# Reading the interface between a minibinder and a Salinicoccus hemerythrin-domain protein

The starting design is an 87-residue helical minibinder that lays its second and third helices against a hemerythrin HHE cation binding domain-containing protein from Salinicoccus. All structures and outcomes here are computed, and none has been tested experimentally.

Target sequence: MVGPALRKFDSHKAIHDAGLGGAKERIEGMRGLLEKKEYAHLAEEVDSFIEFVEGKIIVHADTEEEENGLYTVAVKNDPGLHDKVQHLIRDHDIMRIIAGKMKDEIRREDPDYQQLIDFANSVIIVNEIHSRDEEEALLEK

Starting binder sequence: MSELIKEFKLKLLEIQRRMLKYLIKNSPYLSDEEKEELIKELNELVDEAEDVVEEFGGSKFSEEFFYKILVAIYNDVFDVLEEAANQ

A model of the two together, with the target as the first chain:
Amino acid sequence: MVGPALRKFDSHKAIHDAGLGGAKERIEGMRGLLEKKEYAHLAEEVDSFIEFVEGKIIVHADTEEEENGLYTVAVKNDPGLHDKVQHLIRDHDIMRIIAGKMKDEIRREDPDYQQLIDFANSVIIVNEIHSRDEEEALLEK
Amino acid sequence: MSELIKEFKLKLLEIQRRMLKYLIKNSPYLSDEEKEELIKELNELVDEAEDVVEEFGGSKFSEEFFYKILVAIYNDVFDVLEEAANQ
């Protein structure tokens, strides 16, 4: 039996927009620290950003890909979504790769902080596109 | 100050969760199974909103976004309840 379901589009979008806005503000803070050459604080902010990506974004992605997660259930209910879901999973893989590169770079003796900020911004750009595609394909009313 | 603001926003989300659960539980138009599923979905939304507030909620920038989250969750739940009443 199919019961009533929340139409999550408005809620999911509002929550995502808040998270995206917060992440963008964090990246602007990193740029400011780089300009001031406050490298100890910048390293802390980069580590915190990586922890956010891995602890929130990637964990959420893992949940969606699980056997009973959003993507698996969606394709089971509508096999025509297979290609769209594969694109969504690719977005997740791109973000995993970028997070890995950030972790490698921050551990170097002399990290390239401009590159780390560029990687952070790249994760956010991928996440923005991914979330709109996900909402449109799977959550739209 | 930012910790106090964040804590306040988390408390507001918990109040919203409780009040919307109350509305769902007391709907005369939904079956017990439908109520259970809707509450599960509400909990997932509020949990996600709390994660965002935990991460970003202590800044003034987040005020506008926070109010939009509260309104969106309320509207999504209320729309389901209204549809059930009109069935």

At one end of the interface, binder Leu38, Glu41, Val77 and Val80 gather around Leu6 in a target loop. In the middle, binder Glu48, Ala49 and Ile69 meet Ile15 on a target helix. At the far end, binder Phe56 lies over target Gly19, Gly22 and Ala23, while binder Asp51 and Glu55 form salt bridges with target Lys56 and Arg26, respectively.

Every substitution is in the binder. Each variant is built on, and compared with, the current lead, meaning the best design so far.

## p.Glu48Leu

My guess from the prediction is that p.Glu48Leu greatly strengthens binding. Glu48, on helix 2, rests against target Ile15; leucine keeps that contact and also reaches target His60. A nonpolar side chain probably suits Ile15 better than a carboxylate, which is costly to shield from water. Elsewhere, binder Glu41 gains a salt bridge to target Lys8, and binder Asp76 no longer sits close to the like charge of target Asp10. This variant becomes the current lead.

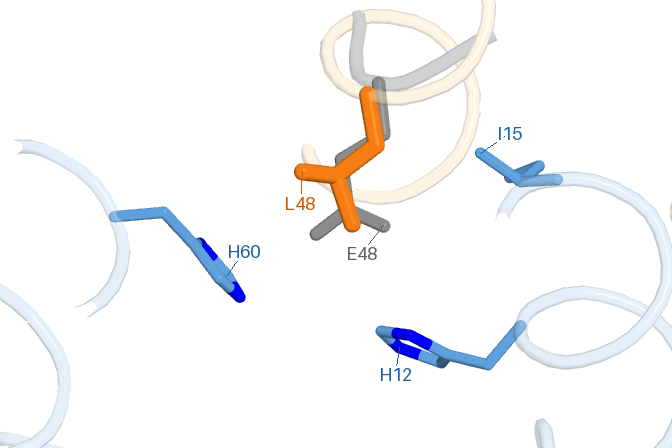
The p.Glu48Leu site with target His12, Ile15 and His60, showing the old side chain in gray, the new one in orange and target residues in blue. Only one of the repeated predictions is pictured each time, with dashes for its possible hydrogen bonds; some don't hold up in repeat predictions, and the text doesn't count them.

## p.Leu38Val, p.Leu48Glu, p.Lys60Tyr and p.Leu70Met

This variant shows sharply reduced predicted binding. Val38 keeps target Leu6 but loses Ala5. The restored Glu48 still meets target Ile15, trading the His60 contact for a hydrogen bond to His12. Tyr60, in the binder's loop, newly touches target Gly22 and Arg26 and hydrogen-bonds to target Glu45, while position 70 has no steady contact before or after. Undoing the leucine at 48 is a plausible cause, though four simultaneous changes prevent a firm assignment. The current lead stays.

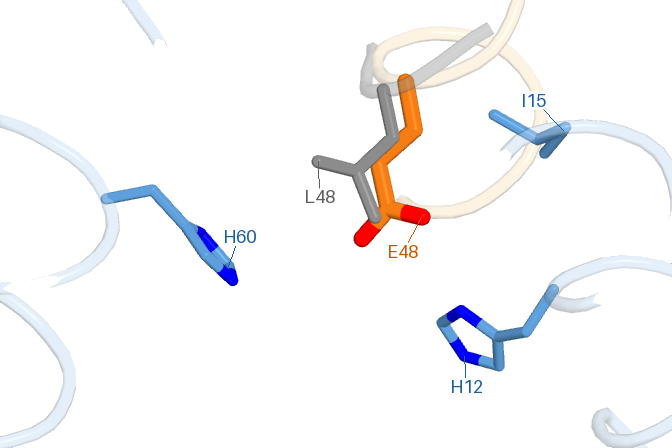
The p.Leu48Glu site with target His12, Ile15 and His60.

## p.Asn43Asp

The computed outcome of p.Asn43Asp is essentially no change in engagement of the target. Position 43 is on helix 2, but neither residue makes steady contact with the target, which probably explains why the added charge matters little. The substitution is not carried forward.

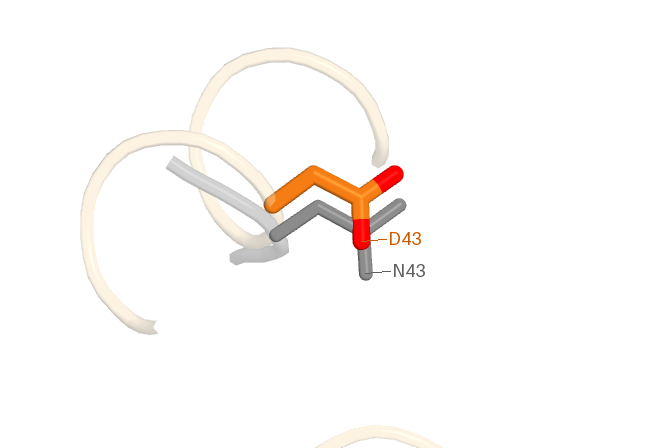
The p.Asn43Asp site, with no target residue close enough to draw.

## p.Glu34Pro, p.Glu54Asp, p.Asp76Gly and p.Val77Phe

This variant's predicted engagement with the target likely fades. Pro34 gives up target Pro4 and only grazes Gly3. On helix 3, Gly76 loses the hydrogen bond to target Ser11, while Phe77 meets target Leu6 as valine did. Asp54 gains a salt bridge to target Lys56, but binder Leu38 loses both target Ala5 and Leu6. A looser hold on the target's loop may outweigh the new charge pairing, although no single substitution can be blamed. The current lead is retained.

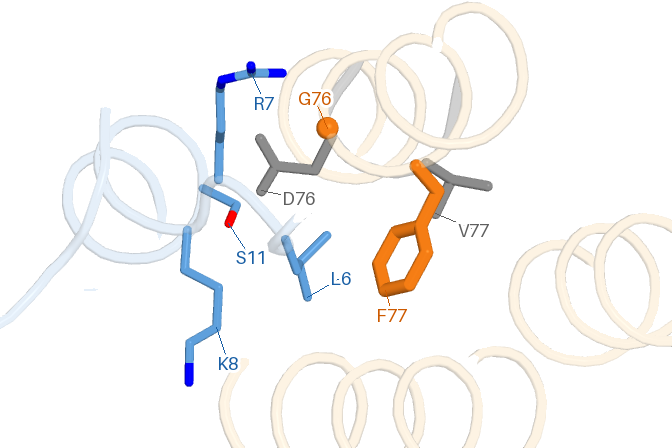
The p.Asp76Gly and p.Val77Phe sites with target Leu6, Arg7, Lys8 and Ser11.

## p.Leu48Tyr

Going by the prediction, my guess is that p.Leu48Tyr weakens binding. Tyrosine keeps leucine's contacts with target Ile15 and His60 and adds His12, so the contacts alone do not explain the loss. Perhaps a compact aliphatic group fits here better than a bulky ring with a polar tip. Leu48 stays.

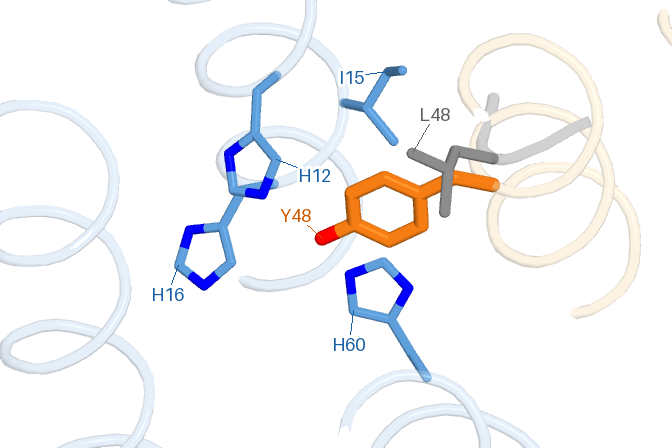
The p.Leu48Tyr site with target His12, Ile15, His16 and His60.

## p.Glu50Ile

The p.Glu50Ile variant shows about the same predicted binding as the current lead. Although position 50 lies between interface residues on helix 2, neither side chain steadily touches the target. Exchanging glutamate for a hydrophobic residue seems to offer little without a partner surface, and the change is dropped.

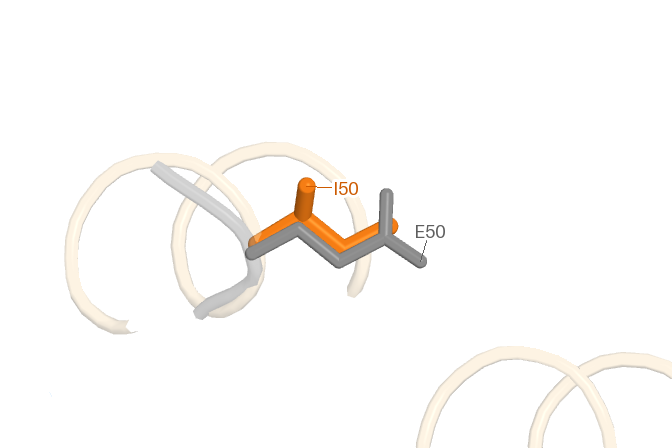
The p.Glu50Ile site, with no target residue near enough to appear.

## p.Phe56Ile

For p.Phe56Ile, the computed outcome is a large loss of engagement. In the current lead, Phe56 spans target Gly19, Gly22, Ala23, Arg26 and Phe52. Glycines leave a helix's backbone exposed, offering a shallow surface that a flat ring can cover. With isoleucine, the binder has no reliable placement, so new contacts cannot be read. A shorter, branched side chain probably cannot cover the same patch. Phe56 is kept.

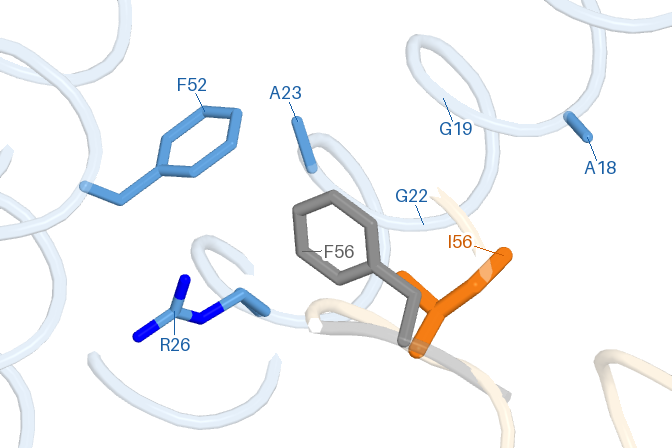
The p.Phe56Ile site with target Ala18, Gly19, Gly22, Ala23, Arg26 and Phe52.

## p.Phe56Met

The p.Phe56Met variant's modelled engagement likely falls steeply. Methionine is longer and more flexible than isoleucine, yet the binder's position is again uncertain. Together, these two variants suggest that hydrophobicity alone is insufficient, and that the glycine-rich patch and target Phe52 favor a broad, rigid ring. The current lead stands.

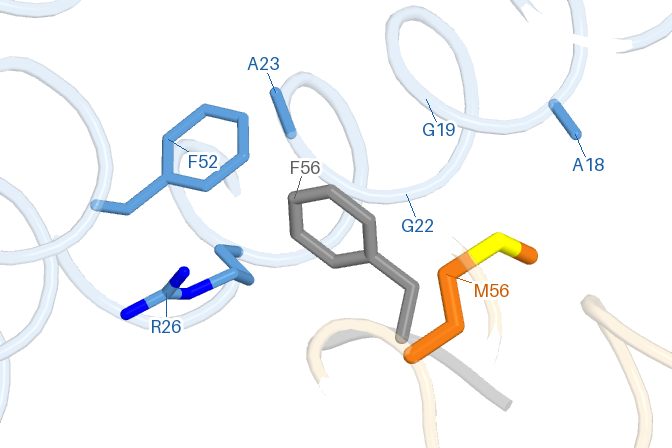
The p.Phe56Met site with target Gly19, Gly22, Ala23, Arg26 and Phe52.

## p.Glu34Asp, p.Leu45Pro, p.Phe56Tyr and p.Ala72Met

My guess from the modelling is that this combination greatly weakens binding. No dependable arrangement emerges. In the current lead, Glu34 touches target Pro4, Leu45 meets target Lys8 and Ser11, Phe56 covers the glycine patch, and Ala72 sits against target Asp10 and Ser11. Proline could disrupt helix 2, and methionine could crowd the space alanine occupies. These possibilities leave the effect of Tyr56 alone unknown. None of the four is kept.

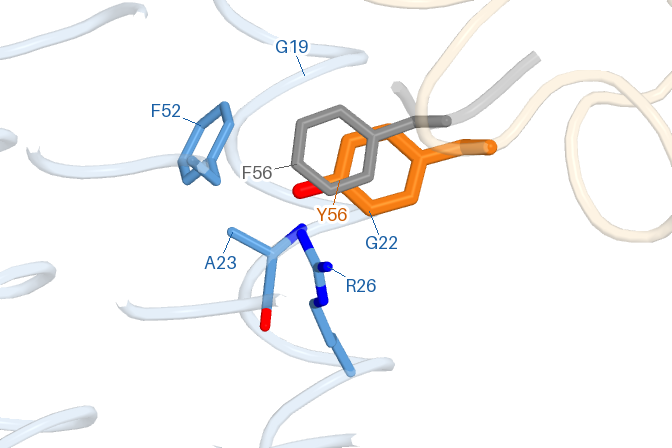
The p.Phe56Tyr site with target Gly19, Gly22, Ala23, Arg26 and Phe52.

## p.Glu34Leu

The p.Glu34Leu variant shows reduced binding in the prediction. Glu34, early in helix 2, touches target Pro4, whereas leucine finds no steady partner. Binder Asp76 also gains a hydrogen bond to the backbone of target Ser11, but again lies near the like charge of target Asp10. This edge position may suit a polar residue better than a greasy one. Glu34 remains.

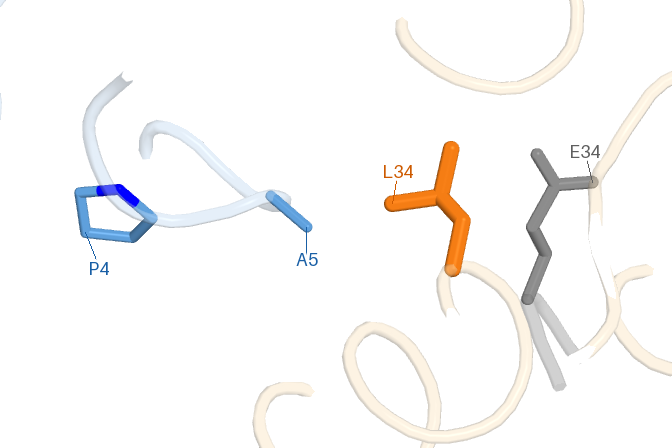
The p.Glu34Leu site with target Pro4 and Ala5.

## p.Glu55Asp, p.Ile69Leu, p.Asp76Leu and p.Glu83Gln

The predicted outcome of these substitutions is a large loss, and the complex has no trustworthy geometry. In the current lead, Glu55 and Glu83 form salt bridges with target Arg26 and Arg7, respectively, Asp76 hydrogen-bonds to target Ser11, and Ile69 meets target Ala14 and Ile15. The variant shortens one acid, removes two others and reshapes a central hydrophobic residue. Any of these could contribute, and all are discarded.

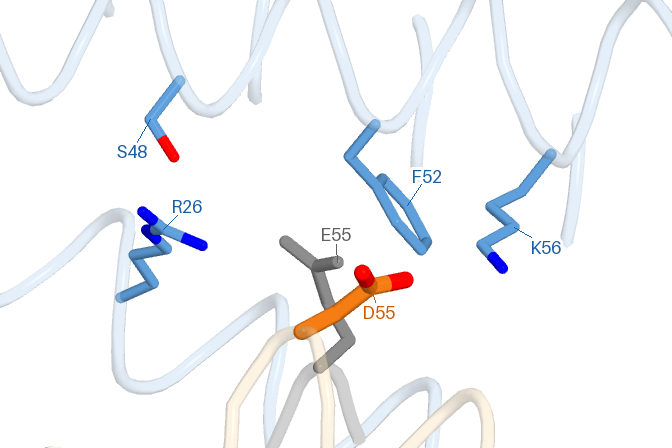
The p.Glu55Asp site with target Arg26, Ser48, Phe52 and Lys56.

## p.Leu45Glu, p.Leu48Val, p.Phe61Tyr and p.Ile69Val

This variant's computed engagement likely drops sharply, with no credible binding position found. Leu48 and Ile69 both contact target Ile15 in the current lead, so two smaller valines might leave it poorly covered. Glu45 replaces a leucine beside target Lys8 and Ser11, and Tyr61 adds a hydroxyl to the ring near target Gly21 and Glu25. Their separate effects are unknown, and the current lead stays.

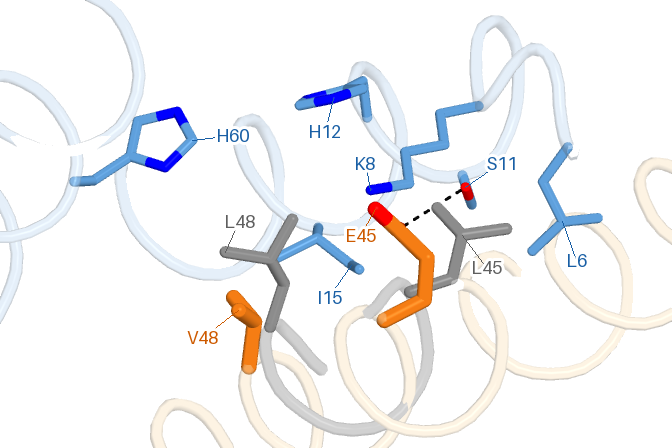
The p.Leu45Glu and p.Leu48Val sites with target Leu6, Lys8, Ser11, His12, Ile15 and His60.

## p.Lys25Arg, p.Glu37Gln, p.Lys60Leu and p.Phe65Glu

My guess, based on the prediction, is that this combination strengthens binding. Positions 25, on helix 1, and 37, on helix 2, make no steady target contact before or after. In the loop, Leu60 gains a contact with target Arg26 that lysine lacked. On helix 3, Glu65 keeps phenylalanine's contact with target Ala18 but loses Asp17. Binder Phe61 shifts from target Gly21 to Ala18, and the salt bridge between binder Glu41 and target Lys8 disappears.

Leu60 may help by removing a positive charge near target Arg26 and offering a nonpolar surface to its side chain, but no variant isolates it. All four substitutions enter the new current lead.

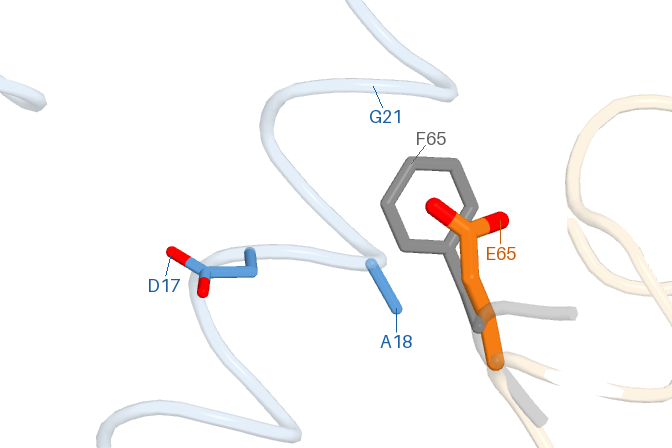
The p.Phe65Glu site with target Asp17, Ala18 and Gly21.

## p.Leu38Tyr

The p.Leu38Tyr variant shows weaker modelled binding. Tyrosine keeps leucine's contacts with target Ala5 and Leu6, and adds both contact with target Pro4 and a hydrogen bond to its backbone. These gains do not explain the decline. Binder Asp76 comes near target Asp10 again, so the larger ring may shift the binder unfavorably. Leu38 is retained.

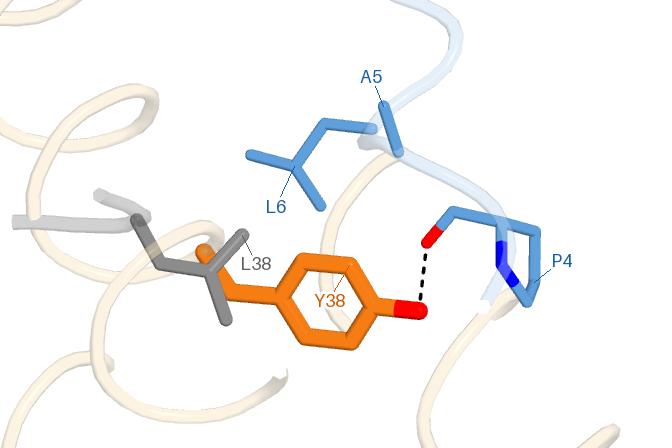
The p.Leu38Tyr site with target Pro4, Ala5 and Leu6.

## p.Glu55Ile

The outcome of p.Glu55Ile is a large predicted loss of engagement. Glu55, late in helix 2, lies against target Arg26 and Phe52 and forms a salt bridge with the arginine. Isoleucine keeps Phe52, touches target Lys56 and hydrogen-bonds to Arg26 through the backbone, but it cannot pair with a charge. The lost salt bridge is the likely cause, so Glu55 stays.

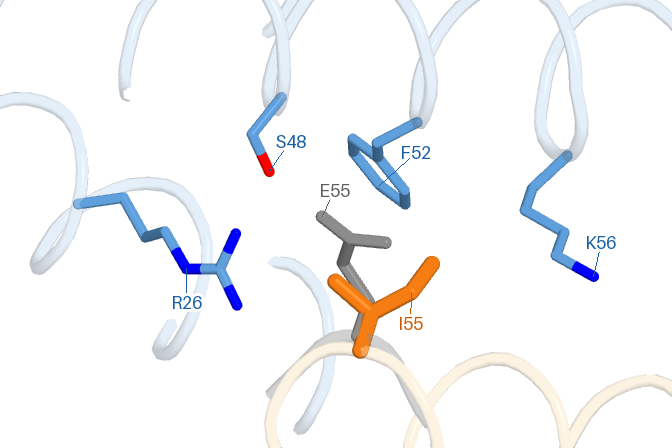
The p.Glu55Ile site with target Arg26, Ser48, Phe52 and Lys56.

## p.Glu41Asp

The p.Glu41Asp variant's predicted engagement likely weakens. Glu41, on helix 2, touches target Ala5 and Leu6 and hydrogen-bonds to the Leu6 backbone. Aspartate, one carbon shorter, still touches Leu6 but loses Ala5 and the hydrogen bond, forming a salt bridge with target Lys8 instead. Reaching the loop's backbone appears to matter more than this charge pair. The current lead is unchanged.

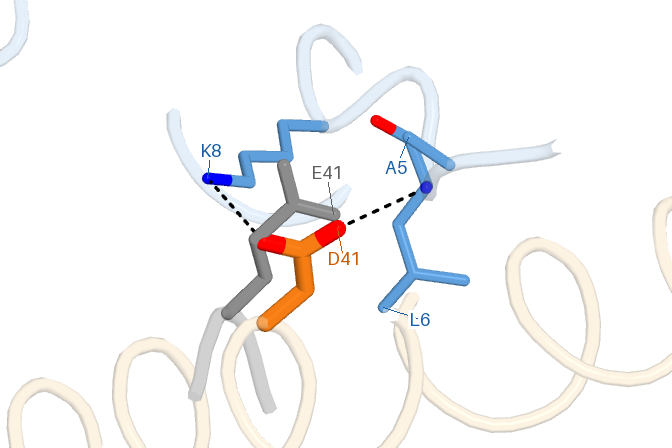
The p.Glu41Asp site with target Ala5, Leu6 and Lys8.

## p.Glu34Met

From the computed result, my guess is that p.Glu34Met weakens binding. Methionine touches target Pro4 just as glutamate does, so the contacts offer no explanation. Since leucine also fares worse here, glutamate's charge or polarity may matter in itself. The substitution is not kept.

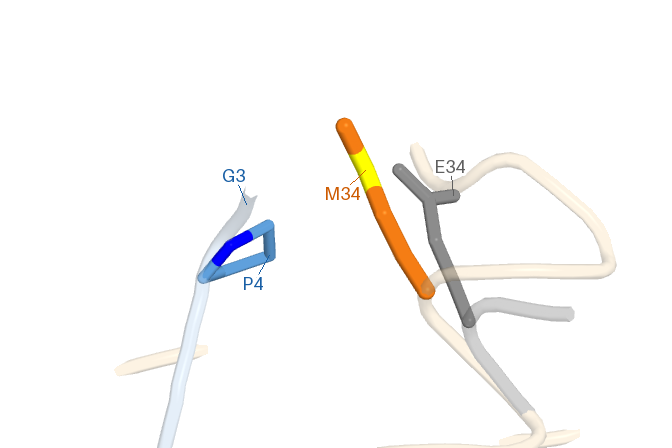
The p.Glu34Met site with target Gly3 and Pro4.

## The final design and what the target favors

The best design overall carries p.Glu48Leu together with p.Lys25Arg, p.Glu37Gln, p.Lys60Leu and p.Phe65Glu. Its interface is predicted with confidence, and its computed binding is far better than that of the starting design.

Final binder sequence: MSELIKEFKLKLLEIQRRMLKYLIRNSPYLSDEEKEQLIKELNELVDLAEDVVEEFGGSLFSEEEFYKILVAIYNDVFDVLEEAANQ

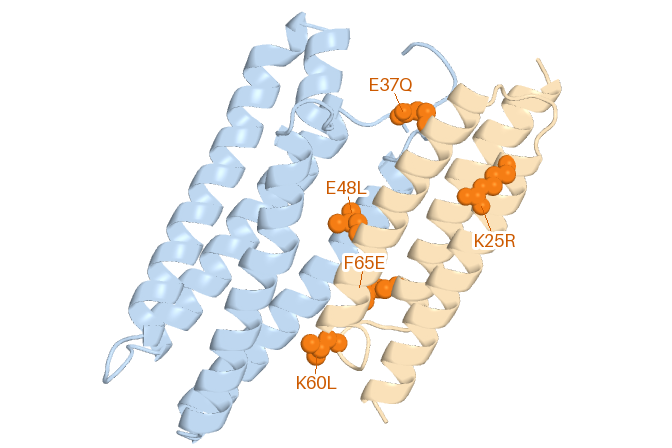
The whole final complex, with the target in pale blue, the binder in pale orange and side chains that differ from the start as orange spheres.

The predictions favor a medium-sized aliphatic side chain at binder position 48, with leucine joining Ala49, Val52 and Ile69 around target Ile15. They favor phenylalanine at 56 over the target's glycine-rich patch, and glutamate at 55 to pair with target Arg26. Leucine at 60 also meets that arginine, though its support comes only from a combined change.

At the target's loop, the predictions favor leucine at binder position 38, glutamate at 41 to reach the backbone of target Leu6, and glutamate at 34 beside target Pro4. Binder Asp76 hydrogen-bonds to target Ser11 in the final model, but is never tested alone.

The predictions argue against tyrosine at binder positions 38 and 48, isoleucine or methionine at 56, nonpolar replacements at 34 and 55, and a shorter acid at 41. The changes tried at 43 and 50, which make no steady target contact, do little. Across this surface, a side chain's shape, reach and charge appear to matter more than how many target residues it touches.